# Editing a nanobody against bacterial thioredoxin

Target, bacterial thioredoxin: MAVIEVTDDTFQQVIDENPIVILDFWATWCGPCRAFAPVFEAASEKHADVLFGKIDTDQQQQLSRGFDIRSVPTLMVLRDKIMVVRESGALPASSLEKVIEHVRGLDMDKIRAELEARDKASTPA

Starting nanobody, numbered sequentially rather than by an antibody scheme: QLQLVESGGGLVQAGGSMRLSCAASRNIRDYLVGWHRQAPGKQRELVAKIESGSTYYADSVKGRFTISRDNTKNTVYLQMNSLKVEDTAVYYCWAFSEDDAASYWGQGTQVTVSS

Folding the sequences together gives this model.
Amino acid sequence: MAVIEVTDDTFQQVIDENPIVILDFWATWCGPCRAFAPVFEAASEKHADVLFGKIDTDQQQQLSRGFDIRSVPTLMVLRDKIMVVRESGALPASSLEKVIEHVRGLDMDKIRAELEARDKASTPA
Amino acid sequence: QLQLVESGGGLVQAGGSMRLSCAASRNIRDYLVGWHRQAPGKQRELVAKIESGSTYYADSVKGRFTISRDNTKNTVYLQMNSLKVEDTAVYYCWAFSEDDAASYWGQGTQVTVSS
Repeated sequence: MAVIEVTDDTFQQVIDENPIVILDFWATWCGPCRAFAPVFEAASEKHADVLFGKIDTDQQQQLSRGFDIRSVPTLMVLRDKIMVVRESGALPASSLEKVIEHVRGLDMDKIRAELEARDKASTPA
Repeated sequence: QLQLVESGGGLVQAGGSMRLSCAASRNIRDYLVGWHRQAPGKQRELVAKIESGSTYYADSVKGRFTISRDNTKNTVYLQMNSLKVEDTAVYYCWAFSEDDAASYWGQGTQVTVSS
């Protein structure tokens, strides 16, 4: 599966259609982003059950602001529309593989229960 | 993760001066640091950077802007003199770390130069 471009307009459909989505937030002026791109591409060919997307932070202002992206590259993984991983910096291939295996092993019922408990405890002043 | 917070922006008349500051959440001695800017509808561009004993300035600001840093305060400065309407933009403090394999920026501070 090839890496796809994800935009402000396509993001919602991407997370609606794919149980696991991994996103590379990048910028054209970013040297480490260029070094990470081939690692990300190679991983996309090995994990057909995962949607690999890239987001140009300068072009996709709503996504960049909405997720408060302040560093590139930023790796983000969503499972079942929940952000479960957020990491700054280019990763070597072995670290990226570990992230993917970690996400596959998550107990999403437990995560949902923890988020529900947090939301009930967090009352706006 | 390194956090950067810009301050000092605002409205200024053409020909005027303004000093931007950038507070870093930790020691930035070993970072390449600088400033980018983005005008409405334009691409983000590098304005100035400082790396060890070297400085760089974009041609459009050379001679008018000065970058400096104070490593004891974890702060980066941009002194902007002889401001022009074309300098109007959001200014972002920027840092690069080879060890982190990452670049960082803050939320930005608006600079508006009126004629």

All structures and binding effects described here are predicted by computation, not measured in a laboratory.

## A102E

The starting nanobody is the first reference. Its A102, in the CDR3 loop, lightly brushes target residues P32, V72, P73 and G89. The A102E candidate shows greatly reduced predicted binding and is set aside. It cannot be placed reliably on the target, perhaps because glutamate is too large and too polar for this mostly nonpolar spot.

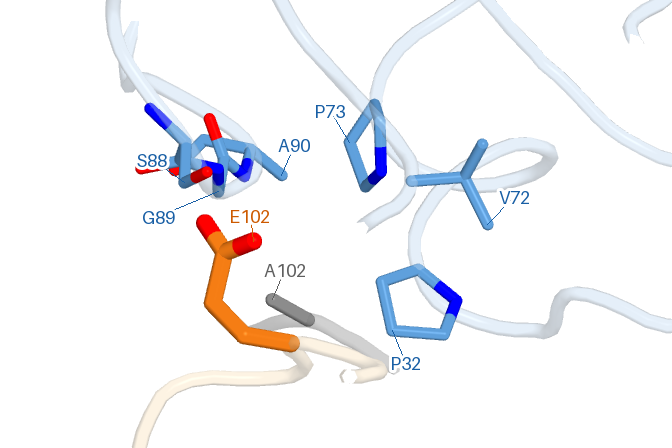
A102E overlaid on the reference pose, with the old side chain gray, the new one orange, and target residues including P32, V72 and P73 blue. Throughout, dashed lines are the polar contacts of just the one model drawn; some don't hold up in repeat predictions, and the text doesn't count them.

## F96R

The nanobody's F96, also in CDR3, rests against target P32. Upon F96R, the complex is predicted to form far less readily. No dependable pose emerges. Proline offers a hydrocarbon ring, which probably suits a nonpolar partner better than a charged arginine.

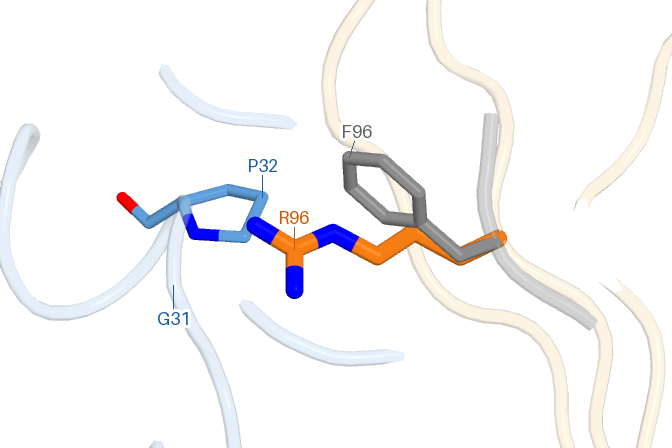
F96R overlaid on the reference pose beside target G31 and P32.

## D100Q and Y104E

In CDR3, D100 grazes target G89 and A90, while Y104 lies against target S71. With D100Q and Y104E, computed binding comes out much weaker than for the reference. The bound arrangement is uncertain. Losing the aromatic ring is a plausible cause, but the two edits cannot be separated.

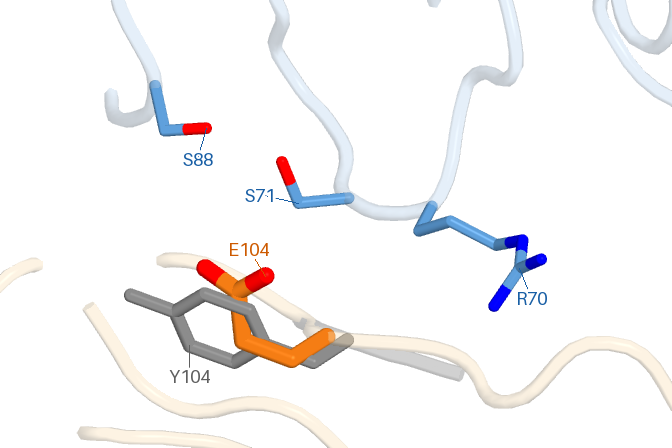
Y104E overlaid on the reference pose near target R70, S71 and S88.

## Y104N

This candidate changes only the tyrosine that meets target S71. The Y104N variant is predicted to bind the target worse. Its contacts cannot be assigned with confidence, but the result suggests that a small amide cannot replace the broad surface of a ring.

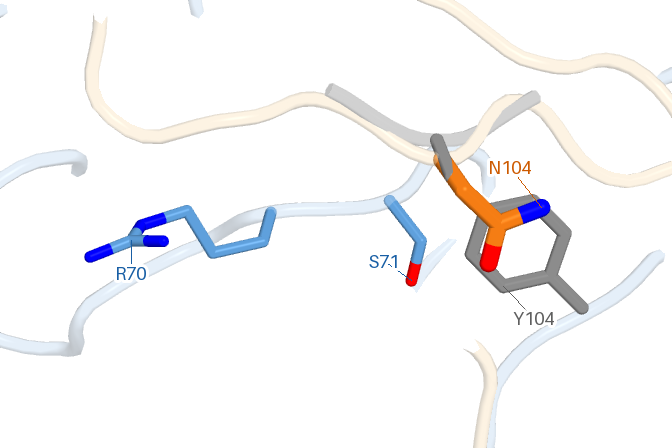
Y104N overlaid on the reference pose near target R70 and S71.

## Y104F

The same tyrosine beside target S71 now loses just its hydroxyl group. When Y104F is modeled, it appears to enhance binding, and this candidate becomes the reference. F104 keeps the contact with S71, although the nanobody's Q1 loses its hydrogen bond to that residue. The ring seems sufficient for packing, but the contacts do not explain the gain.

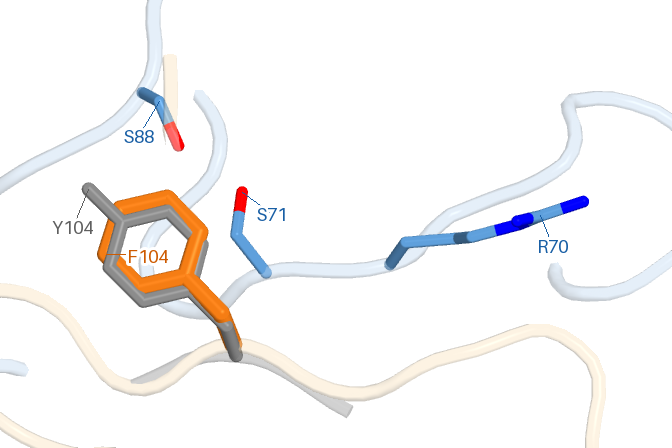
Y104F with target R70, S71 and S88.

## A101L

In CDR3, A101 sits against target A90, and their backbones share a hydrogen bond. The A101L variant shows sharply reduced predicted binding. No trustworthy pose is found. Backbone pairing holds two chains close together, so a bulky leucine may be hard to accommodate.

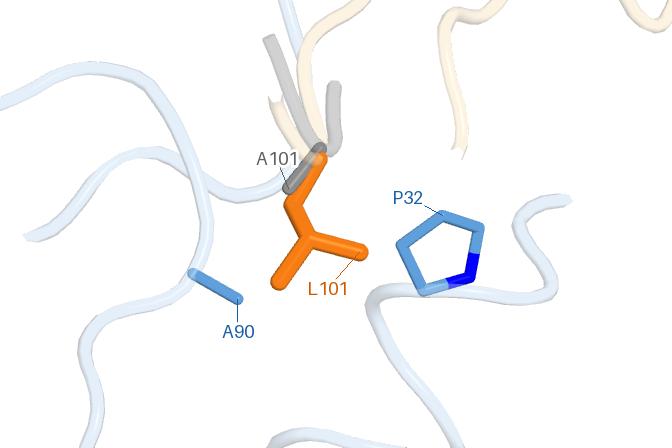
A101L with target P32 and A90.

## F96L and A102W

The nanobody's F96 contacts target P32, and its A102 skims target P32, V72, P73, S88 and G89. Upon F96L and A102W, the complex is expected to form far less readily. Its geometry is unresolved. Tryptophan probably overfills the space around alanine, although the leucine may also contribute.

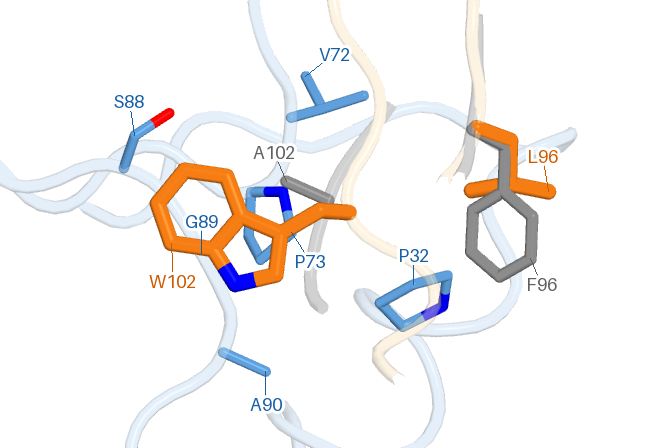
A102W and F96L overlaid on the reference pose, with target residues including P32, V72 and P73.

## F96M and S103V

F96 again is the residue against target P32. Its CDR3 companion S103 touches target W29 and forms a backbone hydrogen bond with target V72. With F96M and S103V, predicted binding comes out stronger than for the reference, and both edits are carried forward.

M96 still meets P32. V103 retains the contacts of serine and also reaches P32, while F104 gains a contact with target S88. Flexible methionine and branched valine may together cover the nonpolar rings of W29 and P32 more fully, though neither edit can be credited alone.

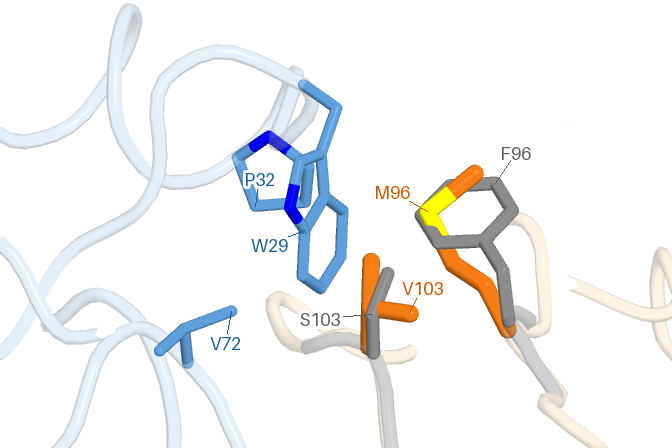
S103V and F96M with target W29, P32 and V72.

## F104Y

The nanobody's F104, now touching target S71 and S88, regains its hydroxyl group. The F104Y variant is predicted to bind about as well, and the reference keeps phenylalanine. Tyrosine contacts S71 but not S88. The earlier advantage of phenylalanine may therefore depend on the surrounding residues.

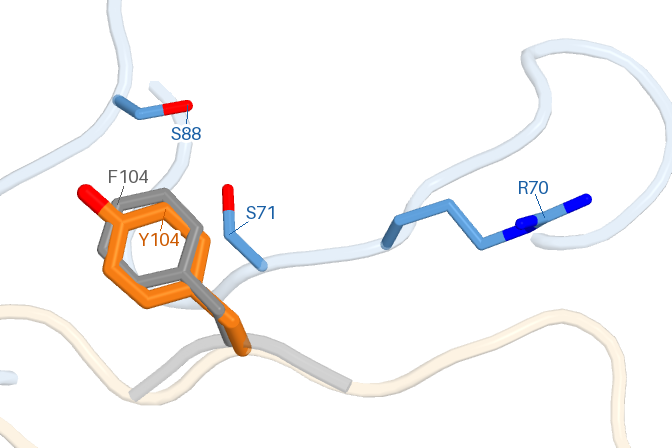
F104Y with target R70, S71 and S88.

## L32E and E51D

Neither the nanobody's L32, in CDR1, nor its E51, in CDR2, makes lasting contact with the target. Modeled together, L32E and E51D appear to enhance binding, and both join the reference.

The new residues also lack stable target contacts, and V103 no longer reaches target P32, so the interface offers no clear explanation. The added negative charge or a shift in how the loops are supported could matter, but either is conjecture.

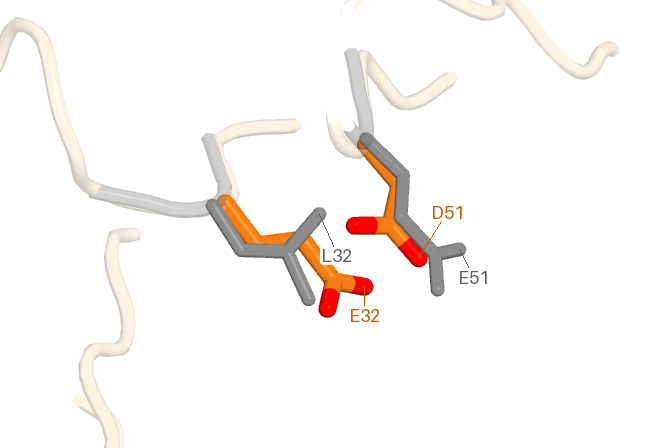
L32E and E51D, with no target residue near enough to draw.

## A101E

This edit places an acid at the nanobody's A101, the backbone partner of target A90. The A101E variant shows reduced binding in the prediction. Glutamate preserves both the hydrogen bond and the packing with A90, so lost contacts do not account for the decline. Partly shielding a charge from water may be the cost.

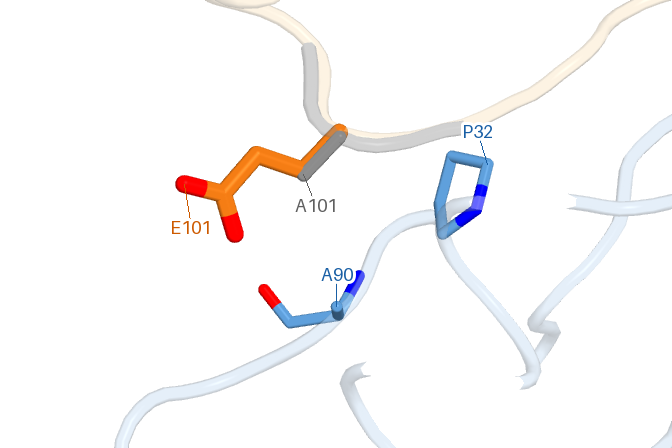
A101E with target P32 and A90.

## A101P and V103A

The nanobody's A101 pairs with target A90, while its V103 pairs with target V72 and leans on W29. Upon A101P and V103A, the modeled complex forms less readily.

Those contacts survive, and proline adds one with target G89. In the nanobody framework, however, R44 loses target W29 and W105 loses target S71. A stiffer loop, a smaller side chain at 103, or both may alter how the nanobody sits.

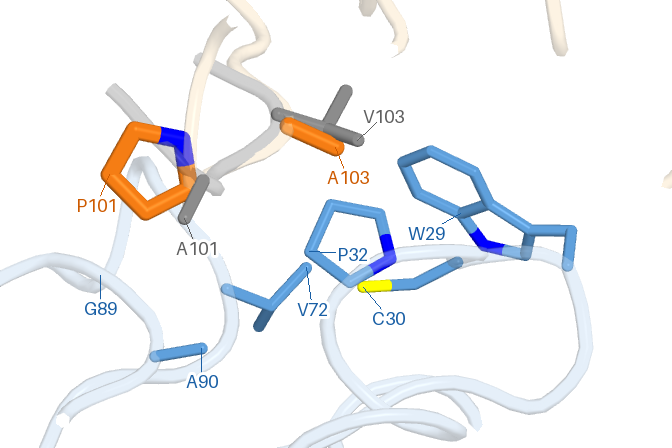
V103A and A101P with target residues including W29, V72, G89 and A90.

## A102E and V103G

The nanobody's A102 makes only glancing contact with target P32, V72, P73 and G89, while V103 rests on target W29. With A102E and V103G, computed binding comes out far weaker than for the reference.

E102 hydrogen-bonds to target S71 and S88. Elsewhere, the nanobody's Q1 and Q38 gain hydrogen bonds to target S71 and Q61, respectively, and its R44 forms a salt bridge with target D58. G103 keeps the backbone bond to V72, but neither it nor R44 lies against W29. The new polar contacts apparently cannot make up for the lost packing and the cost of accommodating glutamate.

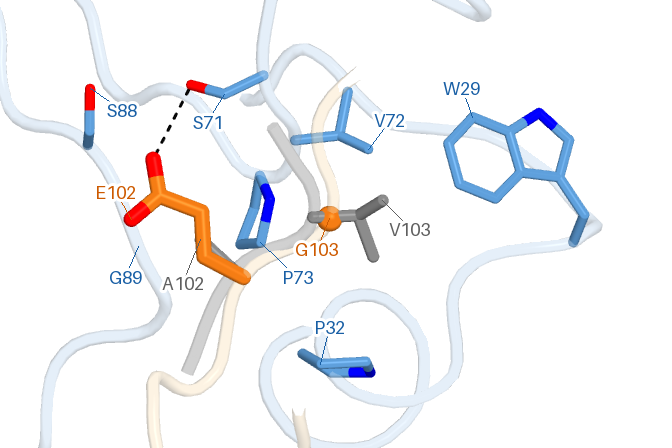
A102E and V103G with target residues including W29, S71, V72 and S88.

## D100T and A101R

The nanobody's D100 lies at the edge of target G89 and A90, while A101 supplies the backbone bond to A90. The variant with D100T and A101R is predicted to bind much worse.

The bond to A90 passes to T100, and R101 lies against target P32. A102 gains target S88, and V103 trades target W29 for P32. The loop seems to slip along the target, possibly to make room for arginine, although the threonine may play a part.

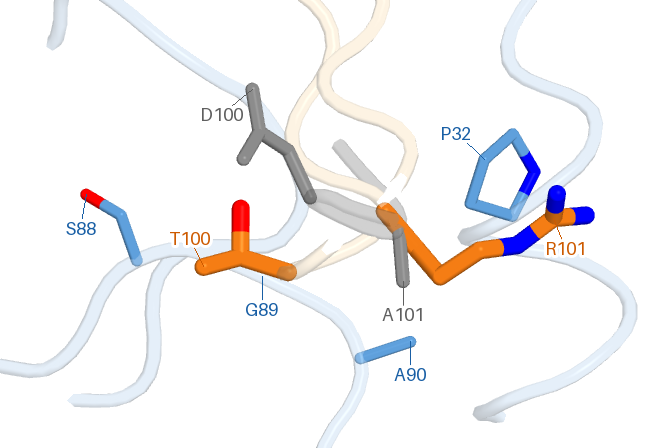
A101R and D100T with target P32, S88, G89 and A90.

## V103S and F104L

In the reference, V103 contacts target W29 and V72, and F104 spans target S71 and S88. When V103S and F104L are modeled, they appear to impair binding. Serine keeps both contacts of valine, whereas leucine reaches only S71. The loss of the flat ring, of nonpolar surface beside W29, or of both could be responsible.

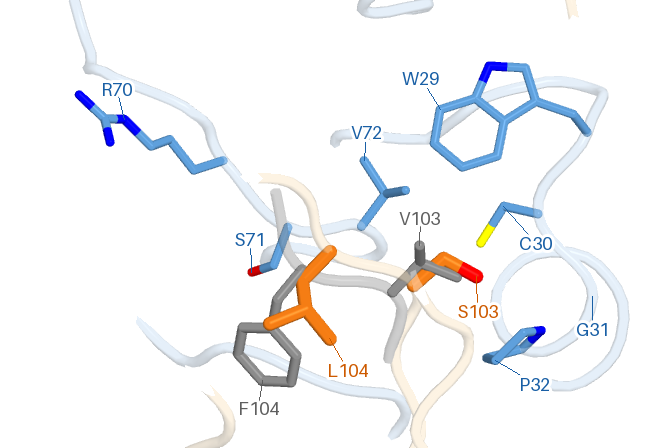
V103S and F104L with target residues including W29, S71 and V72.

## V103I

This edit adds one carbon to the nanobody's V103, beside target W29. The V103I variant shows essentially unchanged predicted binding, so valine stays. Isoleucine retains W29 and the backbone bond to target V72, and also touches target C30 and P32. The site seems to have room for the extra carbon without rewarding it.

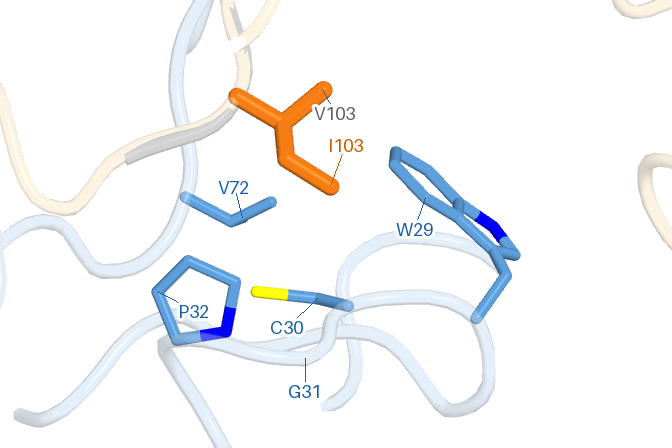
V103I with target W29, C30, G31, P32 and V72.

## V103D

Here the valine against target W29 becomes a similarly sized but charged aspartate. Upon V103D, the complex is predicted to form less readily. D103 keeps the W29 contact and the backbone bond to target V72, and adds target C30. The likely penalty is that a carboxylate gives up water beside a nonpolar surface that offers little in return.

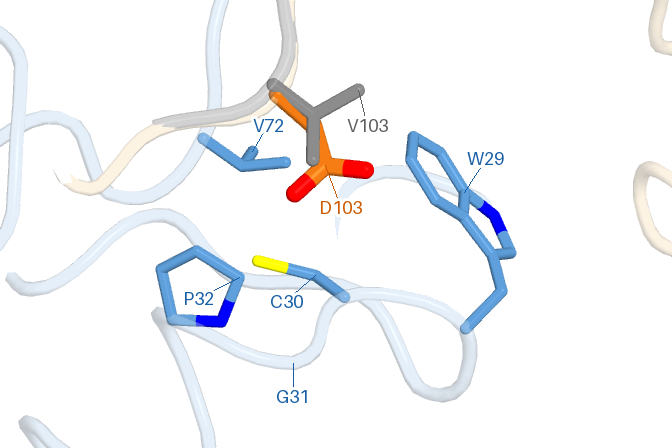
V103D with target W29, C30, G31, P32 and V72.

## L32E, E51D, F96M, S103V and Y104F together

The best-ranked design carries these five edits. It is predicted to bind far better than the starting nanobody, and its interface is modeled with confidence.

Its sequence is: QLQLVESGGGLVQAGGSMRLSCAASRNIRDYEVGWHRQAPGKQRELVAKIDSGSTYYADSVKGRFTISRDNTKNTVYLQMNSLKVEDTAVYYCWAMSEDDAAVFWGQGTQVTVSS

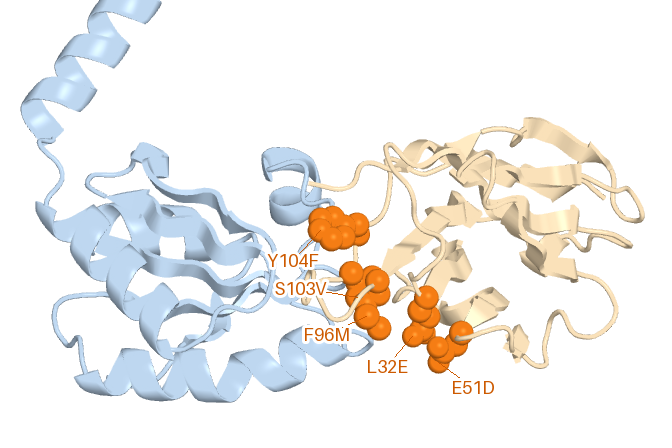
The whole complex, with thioredoxin pale blue, the nanobody pale orange, and side chains that differ from the start as orange spheres.

The predictions favor a binder whose CDR3 backbone pairs with thioredoxin at two points, position 101 with target A90 and position 103 with target V72. Framework residues, not varied here, complete the interface. H36, R44 and W105 gather around target W29, and W105 also lies along target I69 through V72, with a backbone hydrogen bond to R70.

Within CDR3, the favored side chains are nonpolar methionine or phenylalanine at 96 against target P32, small alanines at 101 and 102, valine or isoleucine at 103 against target W29, and an aromatic ring at 104 against target S71. Outside the contact surface, the binder's E32 and D51 are favored as a pair, for reasons that remain unclear.

The predictions argue against charge at binder positions 96 and 101 through 103, bulk at 101 or 102, and loss of the ring at 104. Added contacts alone do not ensure better predicted binding, particularly when they come at the expense of packing against target W29.